The target was a PepSY domain-containing protein from Thermoproteaceae, possibly a single domain of it. Its site was a face of β-strands bordered by loops, with hydrophobic patches among charged and hydroxyl-bearing side chains. The binder was an antibody Fv.

Target sequence: MYYYEEAPIAAMGRTPAEARVYKYVECSVVEKSATALTAMCKPNTLIKIYKQEGEGVEYVVEFTDTDTGLTEKYRVDLSTAVVIRRYLESRSR

Starting design: VH: QVQLQESGPGLVAPSQSLSITCTVSGFSLTSYLMNWVRQPPGKGLEWLGMILQSGSALYNSALKSRLSISKDNSKSQVFLKMNSLHTDDTARYYCARLVGSAMDYWGQGTTLTVSS VL: DIVLTQSPASLSASVGETVTITCRASGNINNRLAWYQQKQGKSPQLLVYYASKLADGVPSRFSGSGSGTQYSLKINSLQPDDFGSYYCQHSVWLPYTFGGGTKLEIK

In silico complex, binder last:
């Protein structure tokens, strides 16, 4: 058993937010707009991407666990936000 | 001791707007997700939406264009606003706390009657 | 949206009987199911979450079971306090939805 086979390099992504998002494979888009998207992903996770005004980093990726209510935020640049949004849309029904 | 209490206008005319306040105690709104649910007289329960810890809200798409959910963490209050009321919006409105992806505590509810 | 279908819509039973209420989902909800009791004129109260876990303070005569699309709530040895309406609710996707309810009446 190889310890580094559990996560392909391409699936890890370039940033911590990408690496975490890529662990979710089945989602449903709940809301979207030009600057924001929220998806419900199995199991029990809401992932929201939104533009935050007044920050040097203009986007936030927010993970919310609906079992515990815990929320974790990642600040990301535009290129990362675009990649994550496209990924979530591709995994959503 | 966890408590939730809704307060609202009671009677409202059609086409007007609803504002309901949920006041909570015994827990912090910064640590839990909150839901709004309504129940028309003699009927079942309908989920209206939720507010995340961050203050972002998600809505039942059937009602989204008319709903707004917000909160004030420092006052321990969650707000539900609904525009363009119809008689079909007559219901008892509840706020509820989310734990384990279920609603573990509910307020007593407040009745809205939409009638001219 | 996931549709939850409860059966029966109404049920008459006597104190001391055992009853079972069912909830069928239109798609797999992966045990993301809660049961609520609502007595006349009162708020819903959580009985069961994660399909089979009892909420704090709920008597052990209540039990939840099931998986996939088929779930049940069983009430052993009915007490007078158990009469009222029961609702299932899923949390696998948004929107959360409820079953149509089961009214449990004294015979």
């Amino acid at each position: 058993m190889y310890y580094y086979e559990e996560a392909p390099i391409a699936a890890m992504g370039r940033t911590p937010a990408e690496a975490r998002v890529y662990k979710y494979v089945e989602c449903s888009v709940v809301e979207k707009s030009a600057t924001a998207l929220t998806a419900m992903c199995k199991p029990n996770t809401l992932i929201k991407i939104y533009k935050q005004e007044g920050e040097g980093v203009e986007y936030v990726v927010e993970f919310t666990d609906t079992d515990t209510g815990l929320t974790e935020k990642y600040r990301v640049d535009l290129s990362t936000a675009v990649v994550i949004r496209r990924y979530l849309e591709s995994r959503s029904r | 001791q966890v408590q939730l209490q809704e307060s609202g206008p009671g009677l409202v005319a059609p086409s007007q707007s609803l504002s309901i306040t949920c006041t909570v105690s015994g827990f912090s709104l910064t640590s839990y997700l909150m839901n709004w649910v309504r129940q028309p007289p003699g009927k079942g329960l309908e989920w209206l939406g939720m507010i995340l810890q961050s203050g972002s809200a998600l809505y039942n798409s059937a009602l989204k264009s008319r709903l707004s959910i917000s909160k004030d963490n420092s006052k321990s209050q969650v707000f539900l606003k609904m525009n363009s009321l119809h008689t079909d919006d007559t219901a008892r409105y509840y706020c509820a706390r989310l734990v384990g992806s279920a609603m573990d505590y509910w307020g007593q509810g407040t009745t809205l009657t939409v009638s001219s | 949206d996931i549709v939850l279908t409860q059966s029966p819509a109404s049920l008459s039973a006597s104190v001391g009987e055992t009853v079972t209420i069912t909830c069928r989902a239109s798609g797999n909800i992966n045990n993301r199911l809660a049961w609520y009791q609502q007595k006349q004129g009162k708020s819903p109260q959580l009985l069961v979450y994660y399909a089979s876990k009892l909420a704090d303070g709920v008597p052990s005569r209540f039990s939840g079971s099931g998986s996939g699309t088929q779930y049940s709530l069983k009430i052993n040895s009915l007490q007078p306090d158990d009469f009222g309406s029961y609702y299932c609710q899923h949390s696998v996707w948004l929107p959360y939805t409820f079953g149509g309810g089961t009214k449990l009446e004294i015979k």

Every structure and every effect on binding described here was computed, not measured in a laboratory. Numbering runs sequentially along each chain, and residues not marked heavy-chain or light-chain belong to the target. Each candidate was made from the best design so far, the working design, and judged against it.

The first candidate carried heavy-chain Leu33Thr + Leu58Lys. The former leucine had rested against Thr64, Thr66 and Gly69, the latter against Glu31, Thr38 and Leu46. The pair appeared highly detrimental to predicted binding and was dropped. No reliable bound structure emerged. Shortening one hydrophobic side chain and charging another may have weakened both patches, but their effects could not be separated.

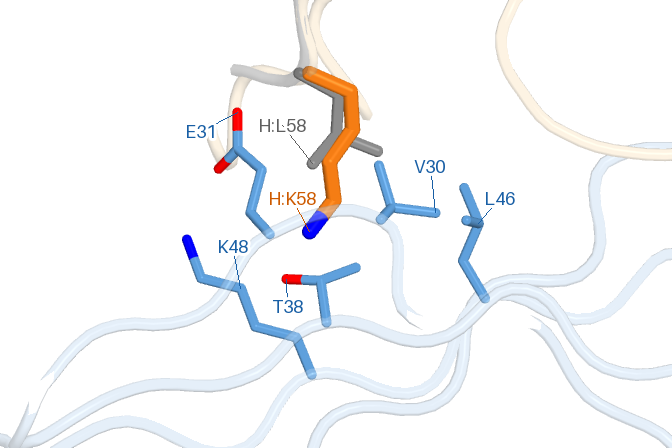
Heavy-chain Leu58Lys, laid onto the earlier design's pose near Glu31, Thr38 and Leu46, with the old side chain gray, the new one orange and target residues blue. Dashes in these pictures mark polar contacts in a single prediction; the text goes by what most predictions agree on, which may be fewer bonds.

Heavy-chain Gly100Arg changed a CDR-H3 residue whose backbone hydrogen-bonded to that of Asp67. Given this swap, the binder was predicted to bind better, and it became the working design. The arginine kept that bond and added no contact of its own. Elsewhere, hydrogen bonds appeared from the heavy-chain Ser101 backbone to Asp67, from light-chain Asn30 to Lys42, and from light-chain Arg32 to the Pro43 backbone. Replacing flexible glycine may have steadied the loop.

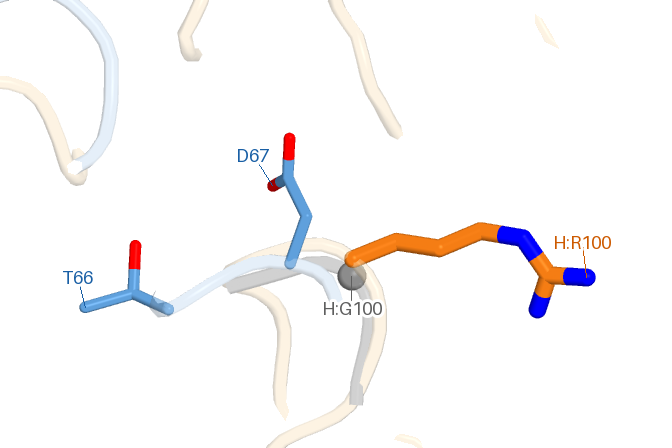
Heavy-chain Gly100Arg beside Thr66 and Asp67.

Next came heavy-chain Leu52Tyr + Ser101Arg. The leucine had only grazed Leu46, Glu62 and Thr64, while the serine hydrogen-bonded to Thr66 and Asp67 through both side chain and backbone. The predicted outlook was strongly negative, and the working design stood. The candidate could not be placed dependably on the target. Arginine may have been too long for the serine's niche, despite the acid nearby, though the tyrosine could also have interfered.

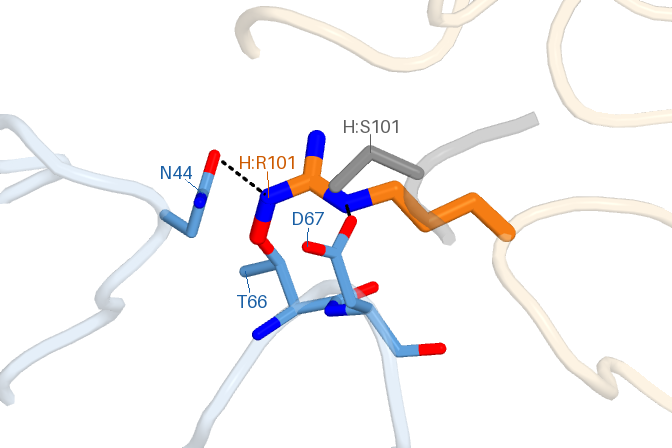
Heavy-chain Ser101Arg near Asn44, Thr66 and Asp67.

Light-chain Ala51Gly removed a methyl group from a CDR-L2 residue with no lasting target contact. The modelled result was essentially no change in binding, and the alanine stayed. Glycine made no contact either, and the loss of a contact between light-chain Trp93 and Arg93 of the target seemed to matter little.

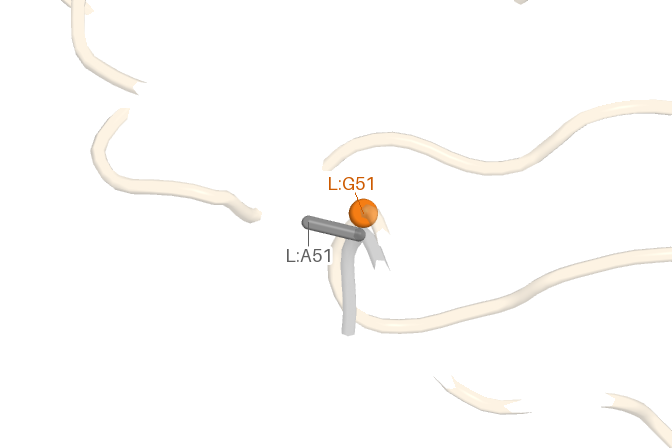
Light-chain Ala51Gly, with no target residue close enough to draw.

Heavy-chain Tyr59Asn + Ser101Met replaced a tyrosine that made no steady contact and the serine bonded to Thr66 and Asp67. The combination appeared very harmful to predicted binding and was set aside. Again the bound arrangement was uncertain. Methionine, like arginine, was longer than serine and lacked its hydroxyl, suggesting a need for a small polar residue, although neither had been tried alone.

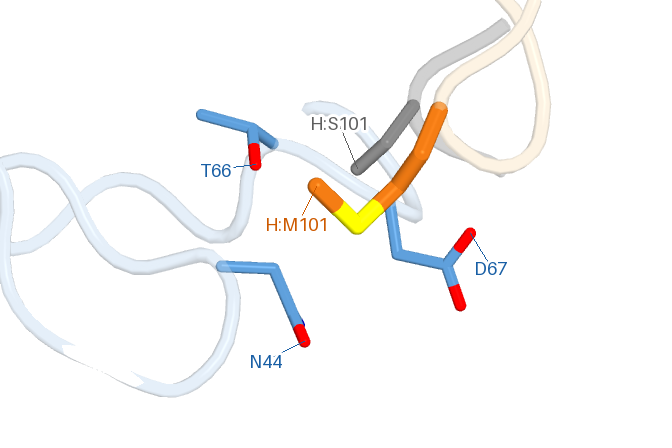
Heavy-chain Ser101Met near Asn44, Thr66 and Asp67.

In light-chain Asn28Gln + Tyr50Asp, the asparagine had brushed Lys42, and the tyrosine had lain against Asp67 and hydrogen-bonded to it. With these swaps the binder was expected to bind about the same, and neither was kept. Glutamine still brushed Lys42, aspartate lost touch with the target, and light-chain Arg32 lost its bond to Pro43. The tyrosine's contacts were apparently dispensable, perhaps because other residues still held Asp67.

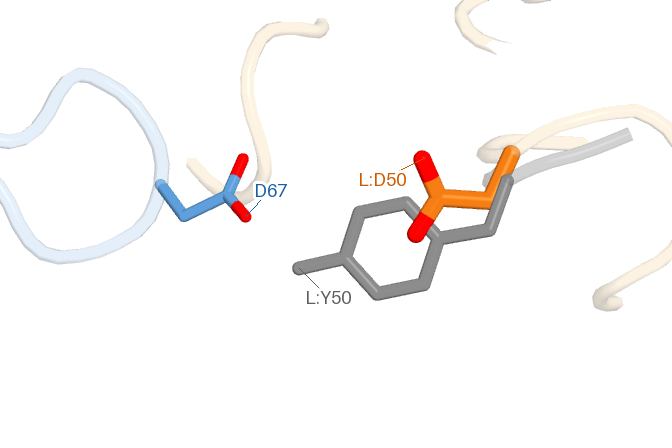
Light-chain Tyr50Asp near Asp67.

Heavy-chain Gln53Pro + light-chain Trp93Leu altered two separate patches. The glutamine had hydrogen-bonded to the side chain and backbone of Thr71, and the tryptophan had covered Glu26, Cys27, Ser28, Met40, Lys42 and Arg93. The computed outlook was positive, and both swaps entered the working design.

Proline sat against Gly69, while the leucine reached only Met40 and Lys42. Heavy-chain Leu52 settled onto Leu46 and Thr64, and light-chain Leu94 onto Met40, although light-chain Asn30 and Arg32 lost their bonds to Lys42 and Pro43. Closer hydrophobic packing, perhaps with a stiffer CDR-H2, may have outweighed the lost hydrogen bonds. Neither swap could be credited alone.

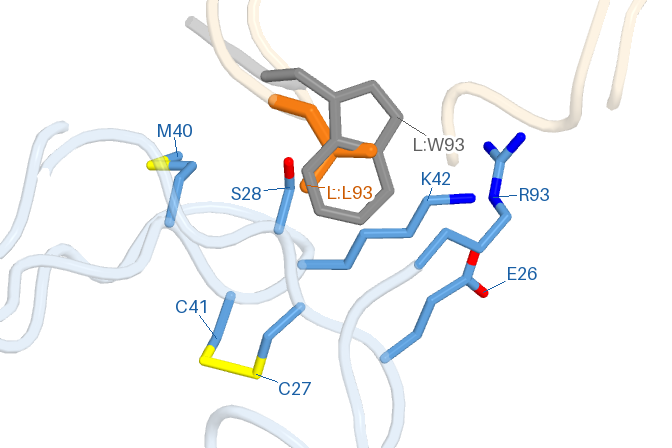
Light-chain Trp93Leu among Glu26, Cys27, Ser28, Met40, Lys42 and Arg93.

Heavy-chain Arg100Asn revisited the residue joined backbone to backbone with Asp67. Taking it on brought no appreciable change in predicted binding, so arginine remained. Asparagine made the same bond. The earlier gain therefore probably owed more to replacing glycine than to placing a positive charge near an acid.

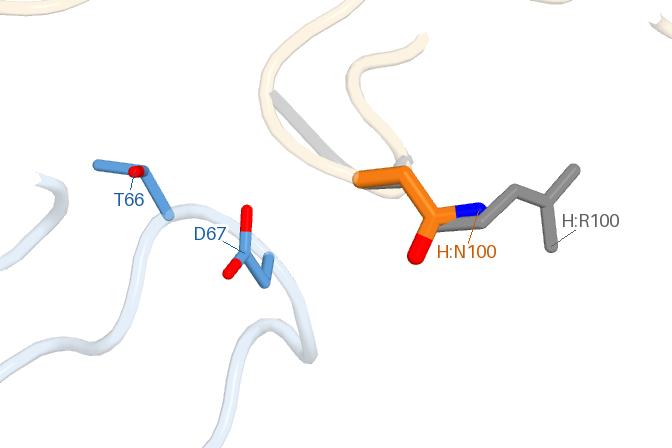
Heavy-chain Arg100Asn beside Thr66 and Asp67.

Heavy-chain Ser56Thr + light-chain Leu93Phe enlarged a serine that hydrogen-bonded to Lys48 and a leucine that touched Met40 and Lys42. The pair appeared beneficial to predicted binding and became part of the working design. Threonine kept the bond and also leaned against Lys48, while phenylalanine extended its patch to Glu26, Cys27 and Ser28. Light-chain Asn30 regained Lys42, and light-chain Leu94 left Met40. Both swaps added nonpolar contact without giving up their old partners, so either or both could have helped.

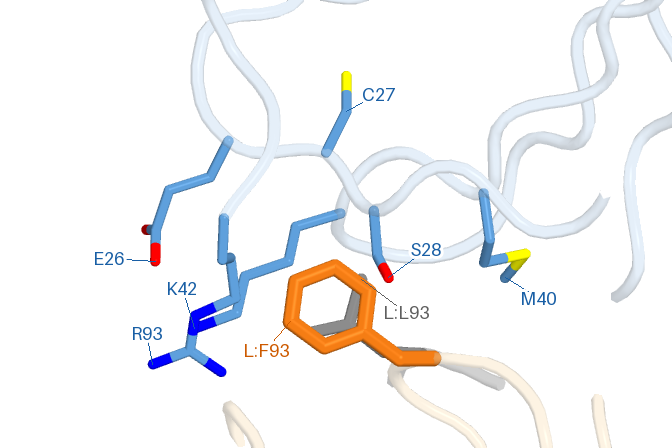
Light-chain Leu93Phe against Glu26, Cys27, Ser28, Met40 and Lys42.

In heavy-chain Met50Val + light-chain Asn28Leu, the methionine had skimmed Leu46, and the asparagine by now had a backbone hydrogen bond to Lys42. The binder given both was predicted to bind no differently, and they were not retained. Valine fell out of contact, while leucine preserved the bond, as suited an interaction made through the main chain.

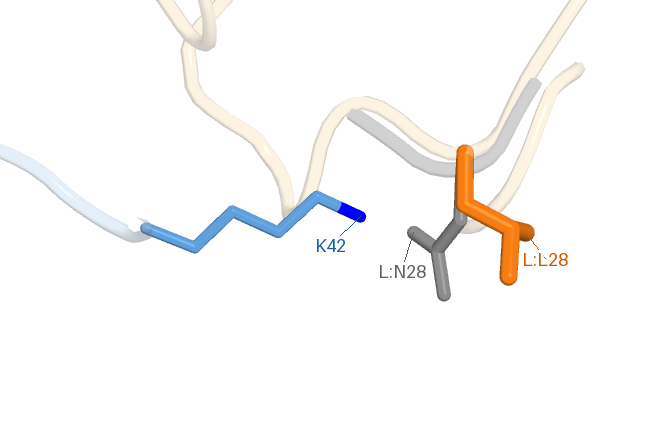
Light-chain Asn28Leu beside Lys42.

Heavy-chain Leu98Phe + light-chain Leu94Tyr put aromatic rings in place of leucines that met Thr66 and Val30, respectively. The modelled outlook was sharply negative, and both leucines stayed. No trustworthy complex was obtained. One or both rings may have been too bulky for the space available.

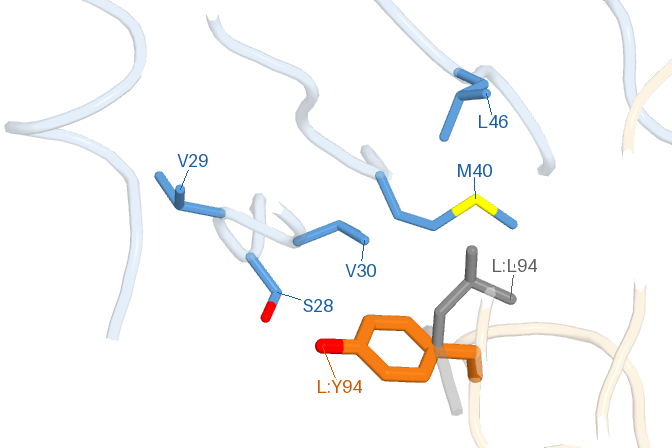
Light-chain Leu94Tyr near Ser28, Val30, Met40 and Leu46.

Heavy-chain Val99Ile + light-chain Tyr50Trp changed a valine at the fringe of Asp67 and the tyrosine that bonded to and flanked it. The expected result was much the same binding, leaving the working design unchanged. Isoleucine reached Thr68, and tryptophan reproduced the tyrosine's contacts. Having accepted both aspartate and tryptophan, light-chain position 50 looked permissive.

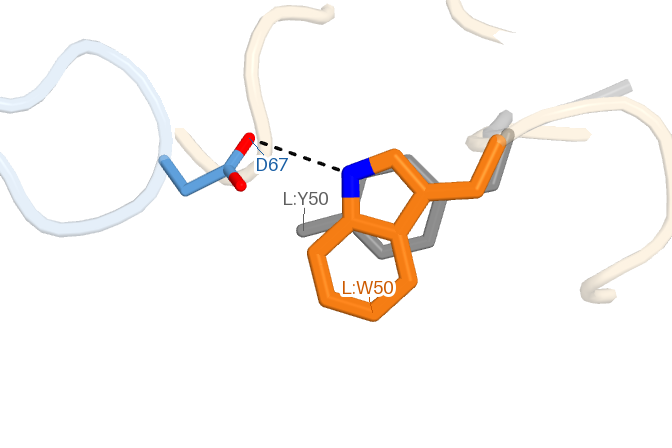
Light-chain Tyr50Trp beside Asp67.

Heavy-chain Ser54Leu + light-chain Leu94Val replaced a serine hydrogen-bonded to Glu62 and shortened the leucine on Val30. The pair appeared severely detrimental to predicted binding and was discarded. The new leucine pressed against Glu62, Thr71 and Lys73, and valine still met Val30. Light-chain Tyr96 gained Met40, but heavy-chain Leu33, Leu58 and Leu98 lost Thr64, Thr38 and Thr66, respectively. A bulky nonpolar group in polar surroundings may have displaced the heavy chain, though the valine could have contributed.

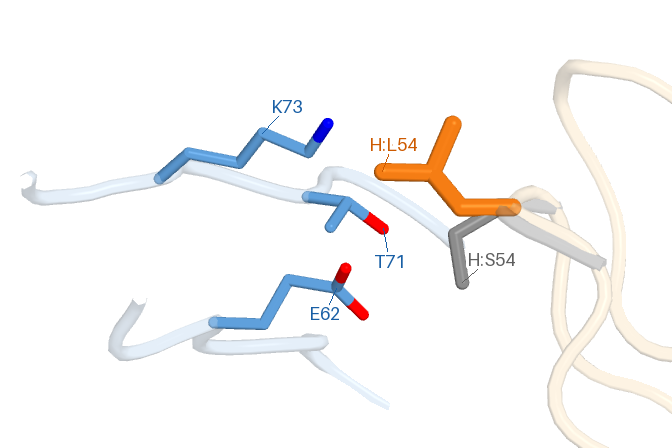
Heavy-chain Ser54Leu among Glu62, Thr71 and Lys73.

Heavy-chain Ser54Ala, made alone, removed the hydroxyl that bonded to Glu62. With it the binder was predicted to bind about equally well, and serine was kept. Alanine made only glancing contact with Glu62, Thr71 and Lys73. The hydrogen bond thus seemed expendable, and the preceding loss more likely reflected the leucine's bulk or its partner swap.

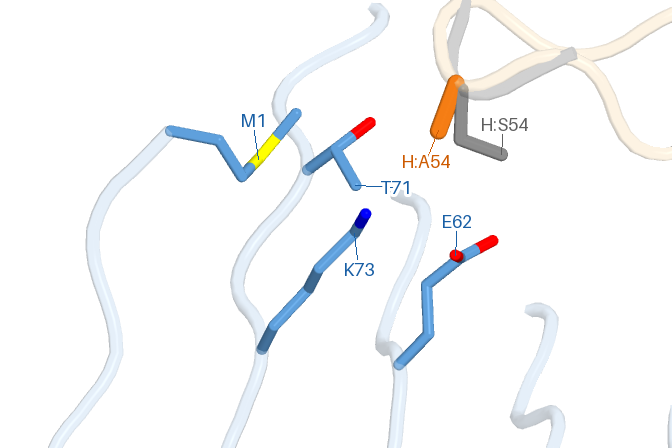
Heavy-chain Ser54Ala near Glu62, Thr71 and Lys73.

Heavy-chain Leu58Phe enlarged a residue then seated on Val30, Thr38 and Leu46. The computed outlook was negative, and leucine remained. The ring touched Val30, Glu31 and Thr38 but gave up Leu46, which light-chain Leu94 picked up. Heavy-chain Leu33 lost Thr64, heavy-chain Leu98 lost Thr66, and light-chain Phe93 lost Glu26. The ring probably fitted this patch less well and shifted the wider interface.

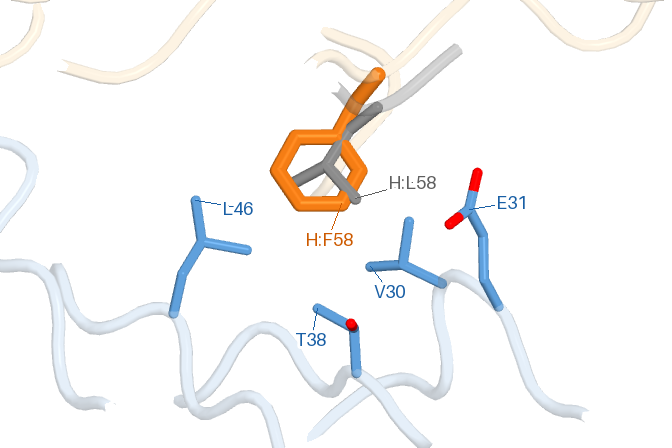
Heavy-chain Leu58Phe among Val30, Glu31, Thr38 and Leu46.

The best design overall combined heavy-chain Gln53Pro + Ser56Thr + Gly100Arg with light-chain Trp93Phe. It was predicted to bind far better than the start, through a confidently modelled interface.

Final design: VH: QVQLQESGPGLVAPSQSLSITCTVSGFSLTSYLMNWVRQPPGKGLEWLGMILPSGTALYNSALKSRLSISKDNSKSQVFLKMNSLHTDDTARYYCARLVRSAMDYWGQGTTLTVSS VL: DIVLTQSPASLSASVGETVTITCRASGNINNRLAWYQQKQGKSPQLLVYYASKLADGVPSRFSGSGSGTQYSLKINSLQPDDFGSYYCQHSVFLPYTFGGGTKLEIK

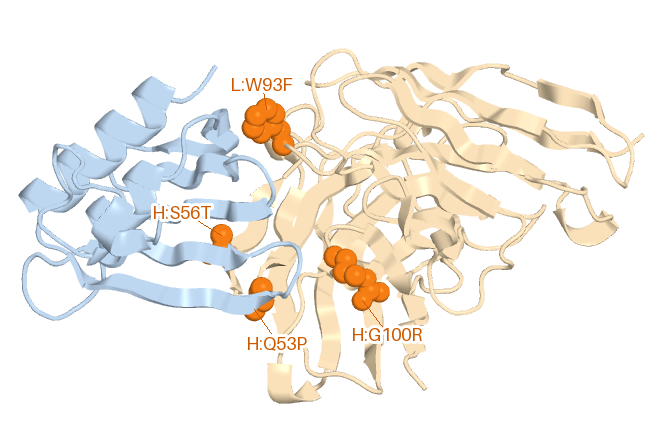
The final complex, with the target pale blue, the binder pale orange and side chains that differ from the start as orange spheres.

On this target, the predictions favored a close fit to the loop bearing Thr66 and Asp67. That meant a small hydroxyl side chain at heavy-chain 101 and a residue other than glycine at heavy-chain 100, where arginine and asparagine served alike. Light-chain Arg32 supplied a salt bridge to Asp67, and heavy-chain Lys64 one to Glu31, though neither was varied.

Across the strands and the loop's edge, they favored leucines at heavy-chain 33, 52, 58 and 98 and light-chain 94, covering Val30, Thr38, Leu46, Thr64 and Thr66. Phenylalanine at light-chain 93 suited the stretch around Met40 and Lys42, proline at heavy-chain 53 suited Gly69, and threonine at heavy-chain 56 suited Lys48, although each arrived with a partner swap. Heavy-chain 54 did well with a small residue, with or without a hydroxyl, while light-chain 28 and 50 tolerated varied chemistry.

The changes to avoid were aromatic rings in place of those leucines, long side chains at heavy-chain 101 and bulk at heavy-chain 54. Of these, only phenylalanine at heavy-chain 58 was predicted to weaken binding on its own; the other cautions rested on paired swaps.